Side-chain recognition between a helical minibinder and a DUF3598 protein

The target was a DUF3598 domain-containing protein from Candidatus Sysuiplasma superficiale, or possibly one domain of it. Its binding site spanned several β-strands and adjoining loops, with nonpolar side chains lying among charged ones. The binder was a helical miniprotein of 68 residues. All structures and effects on binding described here came from computation, not experiment.

Target sequence: MTHDSIKVFQRLCFLEGEWTGKFNTSDPRTRYTDILRCSVDDGRIHCSSAIHLNGEELGRRNFEIWQEEGRVNGVWEIDGNRTPLYVCEYEEERDEFLFNLADSPTSLDYRTIRRIDMMNFITMEQIPKEGTSAVETLQVEYHRTL

Starting binder sequence: MKKTLSAEEIVAIIKKIFKNPKDPDDYEEFVRISGLVIAPFAALGNQEKADELKKEFSKLRKEYKKKL

Predicted structure:
């Protein structure tokens, strides 16, 4: 079933370019942002992220998305530390790409990319707190720059 | 070339923003923002830095709570 994964990957190629993201904060004293640059090269999407708080760079993270053997895969990295493998499912009605852990697809640890239009998308990362049923949600709203 | 900030440097940035919390809402926003700063490191597998941040923010949280 390689046709569906190829089409899903092609849809994700909208990410190519430069974006500014705003994290879900409400306090005017905090401007928590991401400067995201994505490139597409021969079946892979490479994204580099520079996370800032009030103009100060806190850290960098990367993610890579690629199609292989009928699947769309994702891996994230921060400070040289990589996540386990995620596998993408696409939901057409919402134009949303859902990344679940390959080895634990029912985990509360999942990521989404939801395309709003050519200039806007939203990411969400849901991170389970160990030893509880609670989750932390990291949501970023990206706008294409330039 | 600029390198990734240490946990202490990151906490110093937050401390400048929340120098003197004035009320419980200020304190709650500090707690929320500290969690949002920790989250990318924990979610992306840098547990050492996430733990260092949790430790430093815990100290600062206790200090701030005394001032309320």
């Amino acid at each position: 079933m390689t046709h569906d994964s190829i089409k899903v990957f092609q849809r994700l190629c909208f990410l190519e370019g430069e974006w500014t993201g705003k994290f879900n904060t409400s306090d005017p004293r905090t401007r928590y942002t991401d400067i995201l640059r994505c490139s597409v090269d021969d079946g892979r999407i490479h994204c580099s992220s520079a996370i800032h708080l009030n103009g100060e760079e806190l850290g960098r993270r990367n993610f890579e998305i690629w199609q292989e053997e009928g699947r769309v895969n994702g891996v994230w990295e921060i400070d040289g530390n990589r996540t386990p493998l995620y596998v993408c499912e696409y939901e057409e009605e919402r134009d949303e790409f859902l990344f679940n852990l390959a080895d634990s697809p029912t985990s509360l640890d999942y990521r989404t990319i939801r395309r709003i239009d050519m200039m806007n998308f939203i990411t969400m990362e849901q991170i389970p707190k160990e030893g509880t049923s609670a989750v932390e949600t990291l949501q970023v709203e990206y706008h294409r720059t330039l | 070339m600029k390198k990734t900030l240490s946990a202490e440097e990151i906490v110093a940035i937050i401390k400048k923003i929340f120098k003197n919390p004035k009320d419980p809402d200020d304190y709650e926003e500090f707690v929320r923002i500290s969690g949002l700063v920790i989250a990318p490191f924990a979610a992306l597998g840098n547990q050492e830095k996430a733990d260092e941040l949790k430790k430093e923010f815990s100290k600062l949280r206790k200090e701030y709570k005394k001032k309320l």

In the starting model, the binder's first helix lay against target L53, E56 and L58. Its second helix ran from the loop bearing target D27, R29 and T30, past Y32, I51 and L138, to I78 and I127. Each variant was made from the best design so far, called the parent sequence, and was compared with it. Substitutions always refer to the binder.

The variant carrying F18Y and E48K was predicted to bind about as strongly as the parent sequence. Binder F18, in the loop after the first helix, had packed against target T30, which the tyrosine only grazed. Position 48, in the third helix, made no lasting target contact with either charge, which may explain why the reversal was tolerated. Neither substitution was kept.

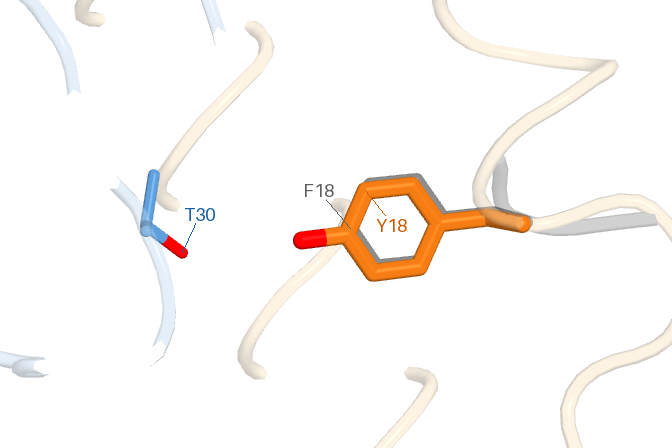
F18Y near target T30, with the old binder laid onto the new pose; in the close-ups, old side chains are gray, new ones orange and target residues blue. These views use one predicted model apiece and draw its polar contacts as dashes; the text follows the consensus of the predictions, so the two can differ.

The combination of F18Y, D26E and V37F was computed to be detrimental. In the parent sequence, binder D26 formed a salt bridge with target R29, and binder V37, in the second helix, rested on target L58. The variant could not be placed reliably, so its contacts were unknown. A longer acid might have misaligned the salt bridge, or the phenyl ring might have crowded the space that suited valine.

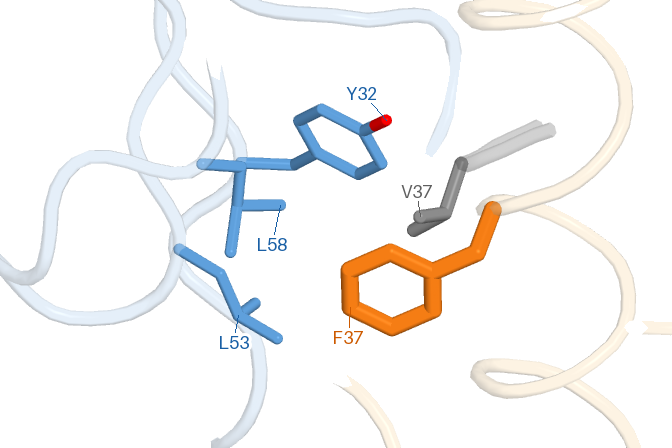
V37F with target Y32, L53 and L58.

Together, I33A, P40I and L44M, all in the second helix, were neutral for predicted binding. Isoleucine 40 retained proline's contacts with target I51 and L138 and also reached F23 and Y32. Methionine 44 kept target R61 and I78, exchanging W76 for I51. Alanine 33 lost the packing on target T30 but made a backbone hydrogen bond to Y32, while binder L36 lost its own. Gains and losses may have cancelled, and the parent sequence stood.

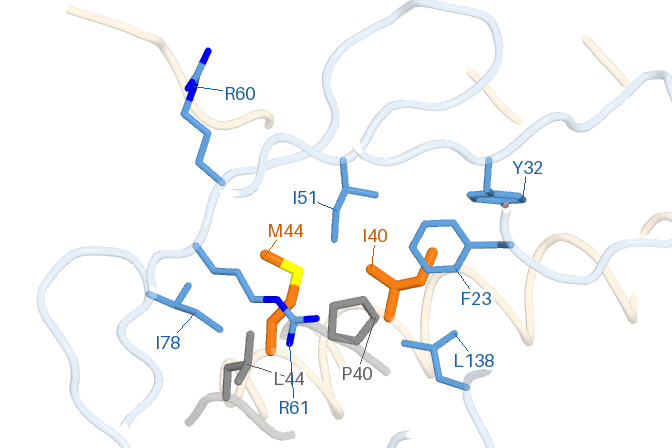
L44M and P40I with target F23, Y32, I51, R60, R61, I78 and L138.

The variant with V37Y and P40E was a weaker binder in the calculations and had no dependable pose. Binder V37 and P40 had both faced aliphatic side chains, target L58 for the former and I51 and L138 for the latter. Burying a carboxylate among such groups costs hydration without supplying a partner, a plausible liability here, although the bulky tyrosine could also have contributed.

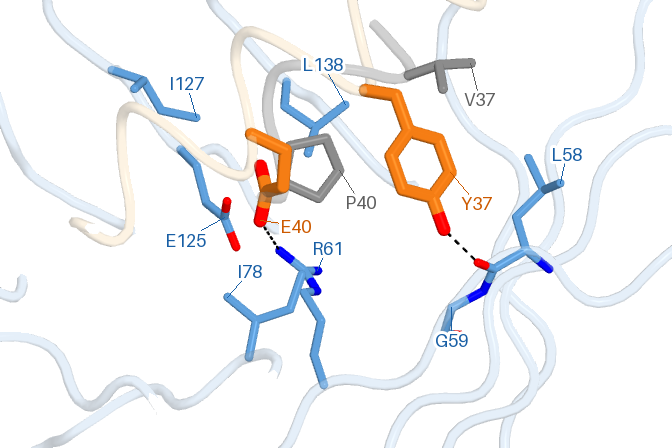
P40E and V37Y with target L58, G59, R61, I78, E125, I127 and L138.

It appeared that I33V, L36Q and L44I together lowered the modelled affinity. The original residues had packed on target T30, on Y32, and on R61, W76 and I78, respectively. No trustworthy pose emerged to show what changed. A shorter side chain at 33, a polar amide at 36 or branching near the backbone at 44 could each have loosened the fit.

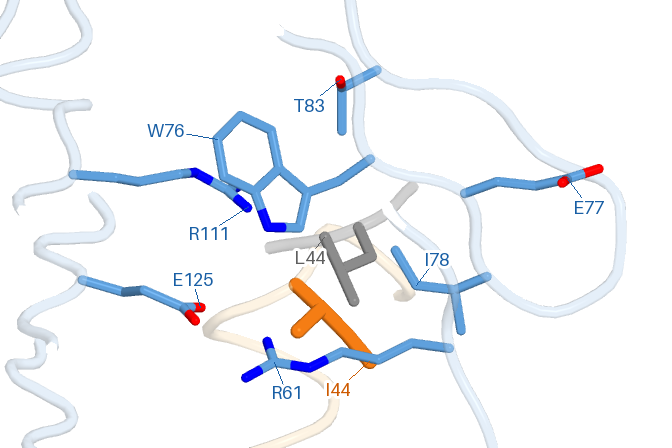
L44I with target R61, W76, E77, I78, T83, R111 and E125.

With A43I and L44M, predicted affinity rose. Binder A43, late in the second helix, had packed only on target I127. Isoleucine preserved that contact and the backbone hydrogen bond to target R111, and extended to E125, E136 and L138. Methionine 44 touched the same residues as leucine had, and binder T4 lost its packing on target D79. The contacts suggested that isoleucine filled unused space, although it was not tested alone. This variant became the parent sequence.

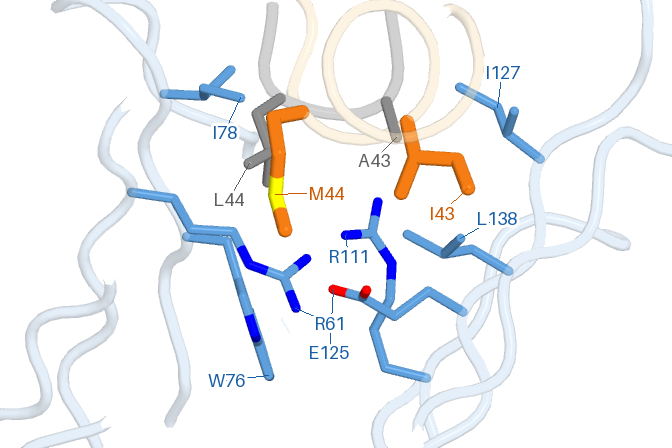
L44M and A43I with target R61, W76, I78, R111, E125, I127 and L138.

The variant bearing V37T and A39K was expected to bind less strongly than its new parent. Binder V37 had been packing on target Y32 and L58, and A39, in the same helix, on E136 and L138. Threonine resembles valine in shape but would bring a hydroxyl into a largely nonpolar contact. With the pose uncertain and lysine introduced alongside it, that explanation remained tentative.

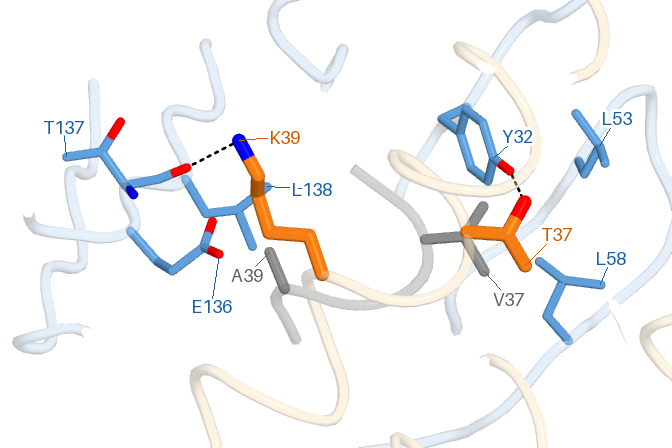
A39K and V37T with target Y32, L53, L58, E136, T137 and L138.

The pair T4I and L36I was judged unfavorable for modelled binding. Near the binder's amino terminus, isoleucine 4 packed on target D79, which threonine had scarcely reached. Isoleucine 36 kept both the packing and the backbone hydrogen bond to target Y32, and binder N46 gained a hydrogen bond to target N81. These contacts did not explain the decline.

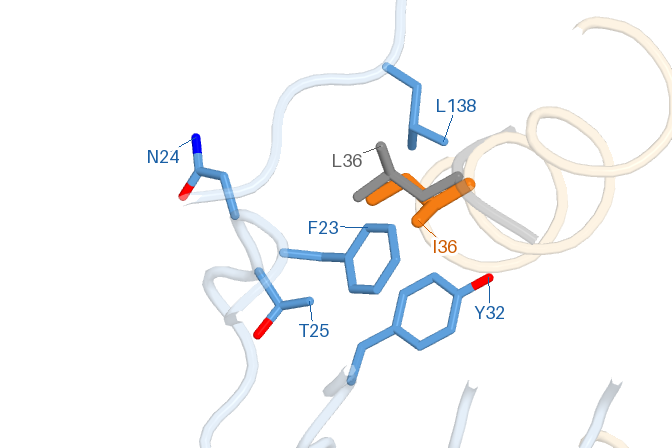
L36I with target F23, N24, T25, Y32 and L138.

The set R32Q, I33R and L36M was strongly destabilizing for the predicted complex, and no reliable pose was found. Binder R32 had only brushed target N24, T25 and S26, whereas I33 packed on target T25 and T30, and L36 on Y32. Arginine at 33 would have put a long, charged group into a packing position near target R29, one possible cause among the three changes.

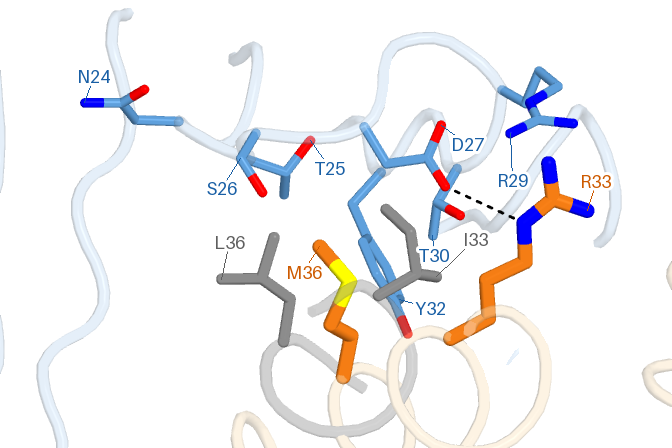
L36M and I33R with target N24, T25, S26, D27, R29, T30 and Y32.

The F18L and P40R variant was a much weaker binder by computation, again without a credible pose. Binder F18 had lain on target R29 and T30, and P40 on target I51 and L138. Both charges had now been tried at position 40 in variants that fared poorly. This suggested that its nonpolar surroundings disfavored charge, though loss of the ring at 18 may also have mattered.

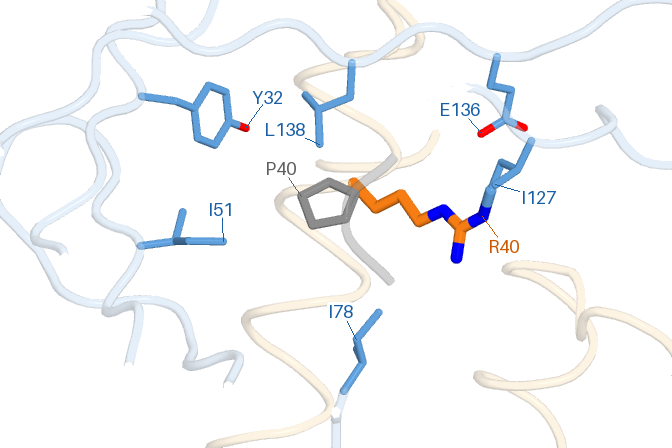
P40R with target Y32, I51, I78, I127, E136 and L138.

The substitutions A39Y, P40Y and I43R seemed to leave predicted affinity lower. All three of the replaced residues had packed around target L138. Two aromatic rings and an arginine may have been too much bulk for this stretch of helix, even with target E125 and E136 nearby to complement the charge. The pose was too uncertain to confirm this.

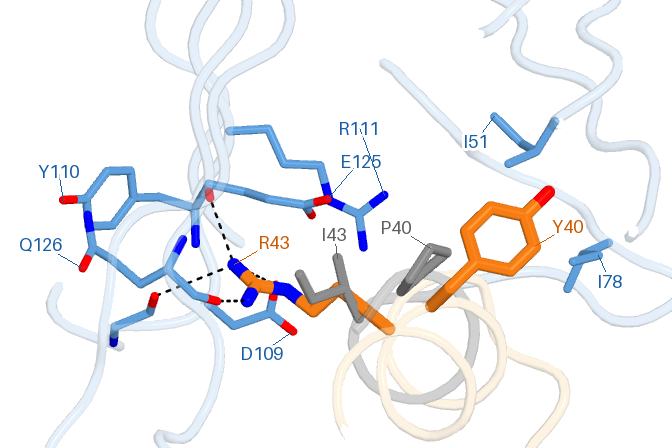
I43R and P40Y with target I51, I78, L108, D109, Y110, R111, E125 and Q126.

For L5K with Q47K, the computed affinity was raised. Binder L5, in the amino-terminal loop, had packed on target L58, and lysine lay against the acidic E57 instead. At the start of the third helix, Q47 had lacked a steady partner, whereas lysine formed a salt bridge with target E130. Binder T4, I33 and I43 also gained packing on target D79, L53 and T137, respectively. Positive charge probably suited these acidic margins, and both substitutions entered the parent sequence.

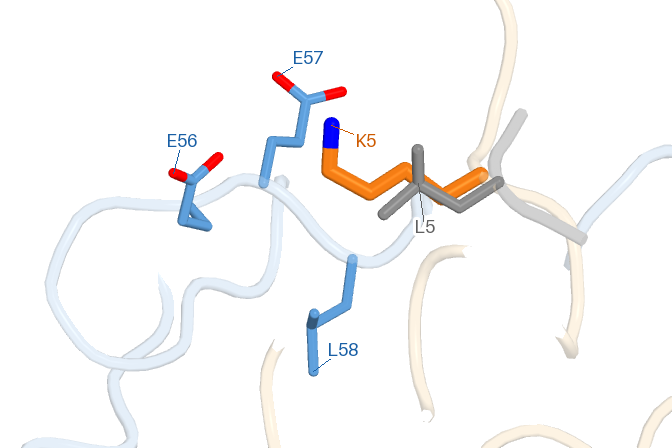
L5K with target E56, E57 and L58.

When L36F was combined with A39K, the variant was predicted to bind less strongly than the parent sequence. Phenylalanine kept leucine's interactions with target Y32 and also packed on N24 and T25. Lysine 39 retained alanine's contact with target E136, reached L138 and hydrogen-bonded to the backbone of T137. The added contacts did not account for the outcome, though every variant that replaced binder L36 had fared worse.

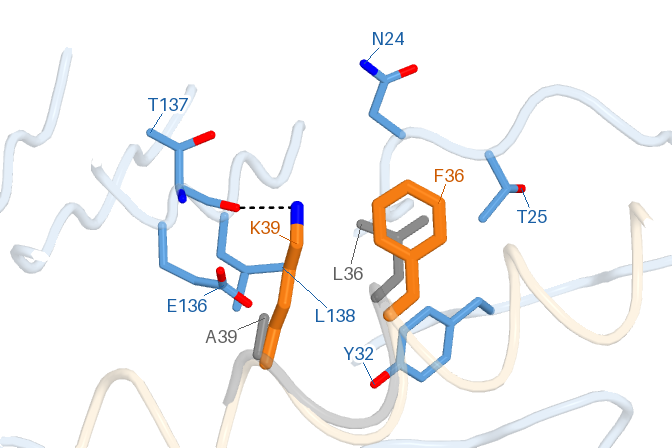
L36F and A39K with target N24, T25, Y32, E136, T137 and L138.

The combination of T4S, E29K and K49L proved beneficial in the model. Serine 4 replaced packing on target D79 with hydrogen bonds from both side chain and backbone, and binder K5 gained a backbone-to-backbone hydrogen bond with target L58. Binder E29 had hydrogen-bonded to target S26 and T30 but sat near the like-charged D27; lysine gave up those bonds and met a like charge of its own in target R29. Leucine 49 abandoned a salt bridge to target D79, and packing shifted elsewhere. Better anchoring of the amino terminus may have outweighed the losses. All three were carried forward.

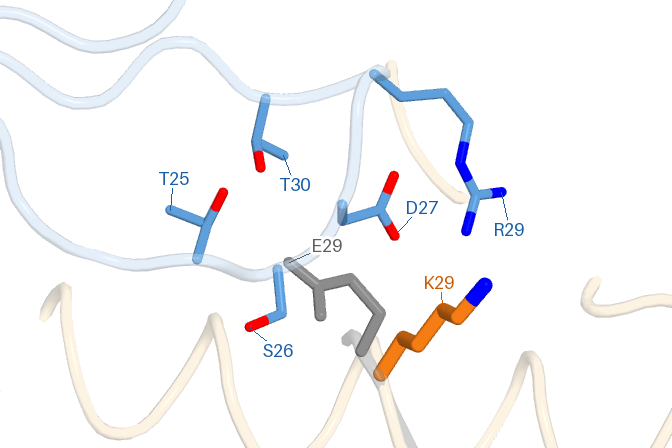
E29K with target T25, S26, D27, R29 and T30.

Together, I33L, A39K and P40I stabilized the predicted complex. Leucine 33 packed on target Y32 and L53, where isoleucine had faced T25, D27 and T30. Lysine 39 added packing on target E136 and a hydrogen bond to the T137 backbone. Isoleucine 40 kept target L138 and exchanged I51 for F23 and Y32. Binder M44 took up target I51 while leaving W76, and binder L36 lost its hydrogen bond to target Y32. Since A39K had appeared in weaker variants and P40I in a neutral one, the gain probably depended on their context, perhaps on joint packing around target Y32. This variant became the parent sequence.

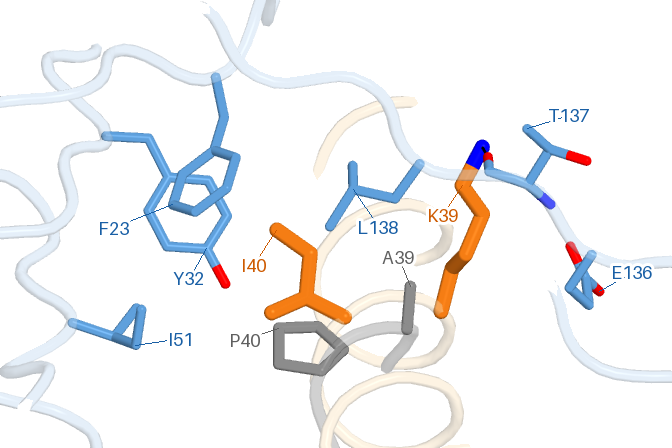
P40I and A39K with target F23, Y32, I51, E136, T137 and L138.

The variant with I13M, K29T and G45Y was a far weaker binder in the prediction. Methionine 13, in the first helix, added target L53 and L58 to the contact with E56. Threonine 29 hydrogen-bonded to target D27 and removed the like-charge pairing with R29. Tyrosine 45 packed on target T83, P84 and D109 and hydrogen-bonded to D109, where glycine had only skirted I78 and N81. Meanwhile binder L33, K39 and F41 lost target L53, L138 and G59, respectively. The contacts did not explain so large a decline, but replacing glycine just after the second helix may have strained the turn. The variant was set aside.

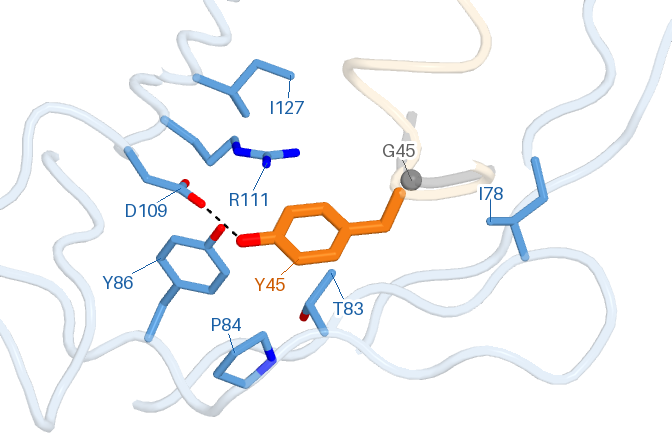
G45Y with target I78, T83, P84, Y86, D109, R111 and I127.

The best design overall therefore carried T4S, L5K, E29K, I33L, A39K, P40I, A43I, L44M, Q47K and K49L. Its interface was modelled with confidence, and it was predicted to bind far better than the starting design.

Final binder sequence: MKKSKSAEEIVAIIKKIFKNPKDPDDYEKFVRLSGLVIKIFAIMGNKELADELKKEFSKLRKEYKKKL

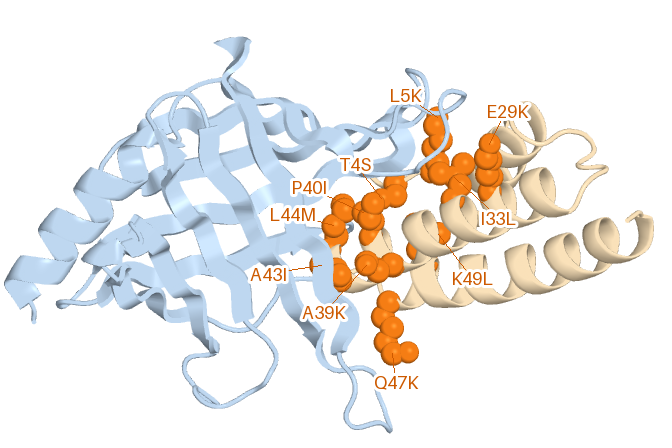
The whole final complex, with the target pale blue, the binder pale orange and side chains that differ from the start as orange spheres.

The predictions favored an interface carried by nonpolar side chains on the binder's second helix. Binder L33, L36, V37 and I40 gathered around target Y32, with I40 also reaching F23 and L138. Binder I43 covered target I127 and L138, while F41 and M44 met target I78. Around this core, the favored design used polar partners: binder S4 and N46 for target D79, K16 for E56, D26 for R29, K39 for the T137 backbone and K47 for E130. The predictions argued against charge at binder position 40, arginine at 33 or 43, replacement of L36 or V37, and a large ring in place of G45. Because the substitutions came in groups, these preferences remained inferences, and additional contacts alone were no assurance of stronger predicted binding.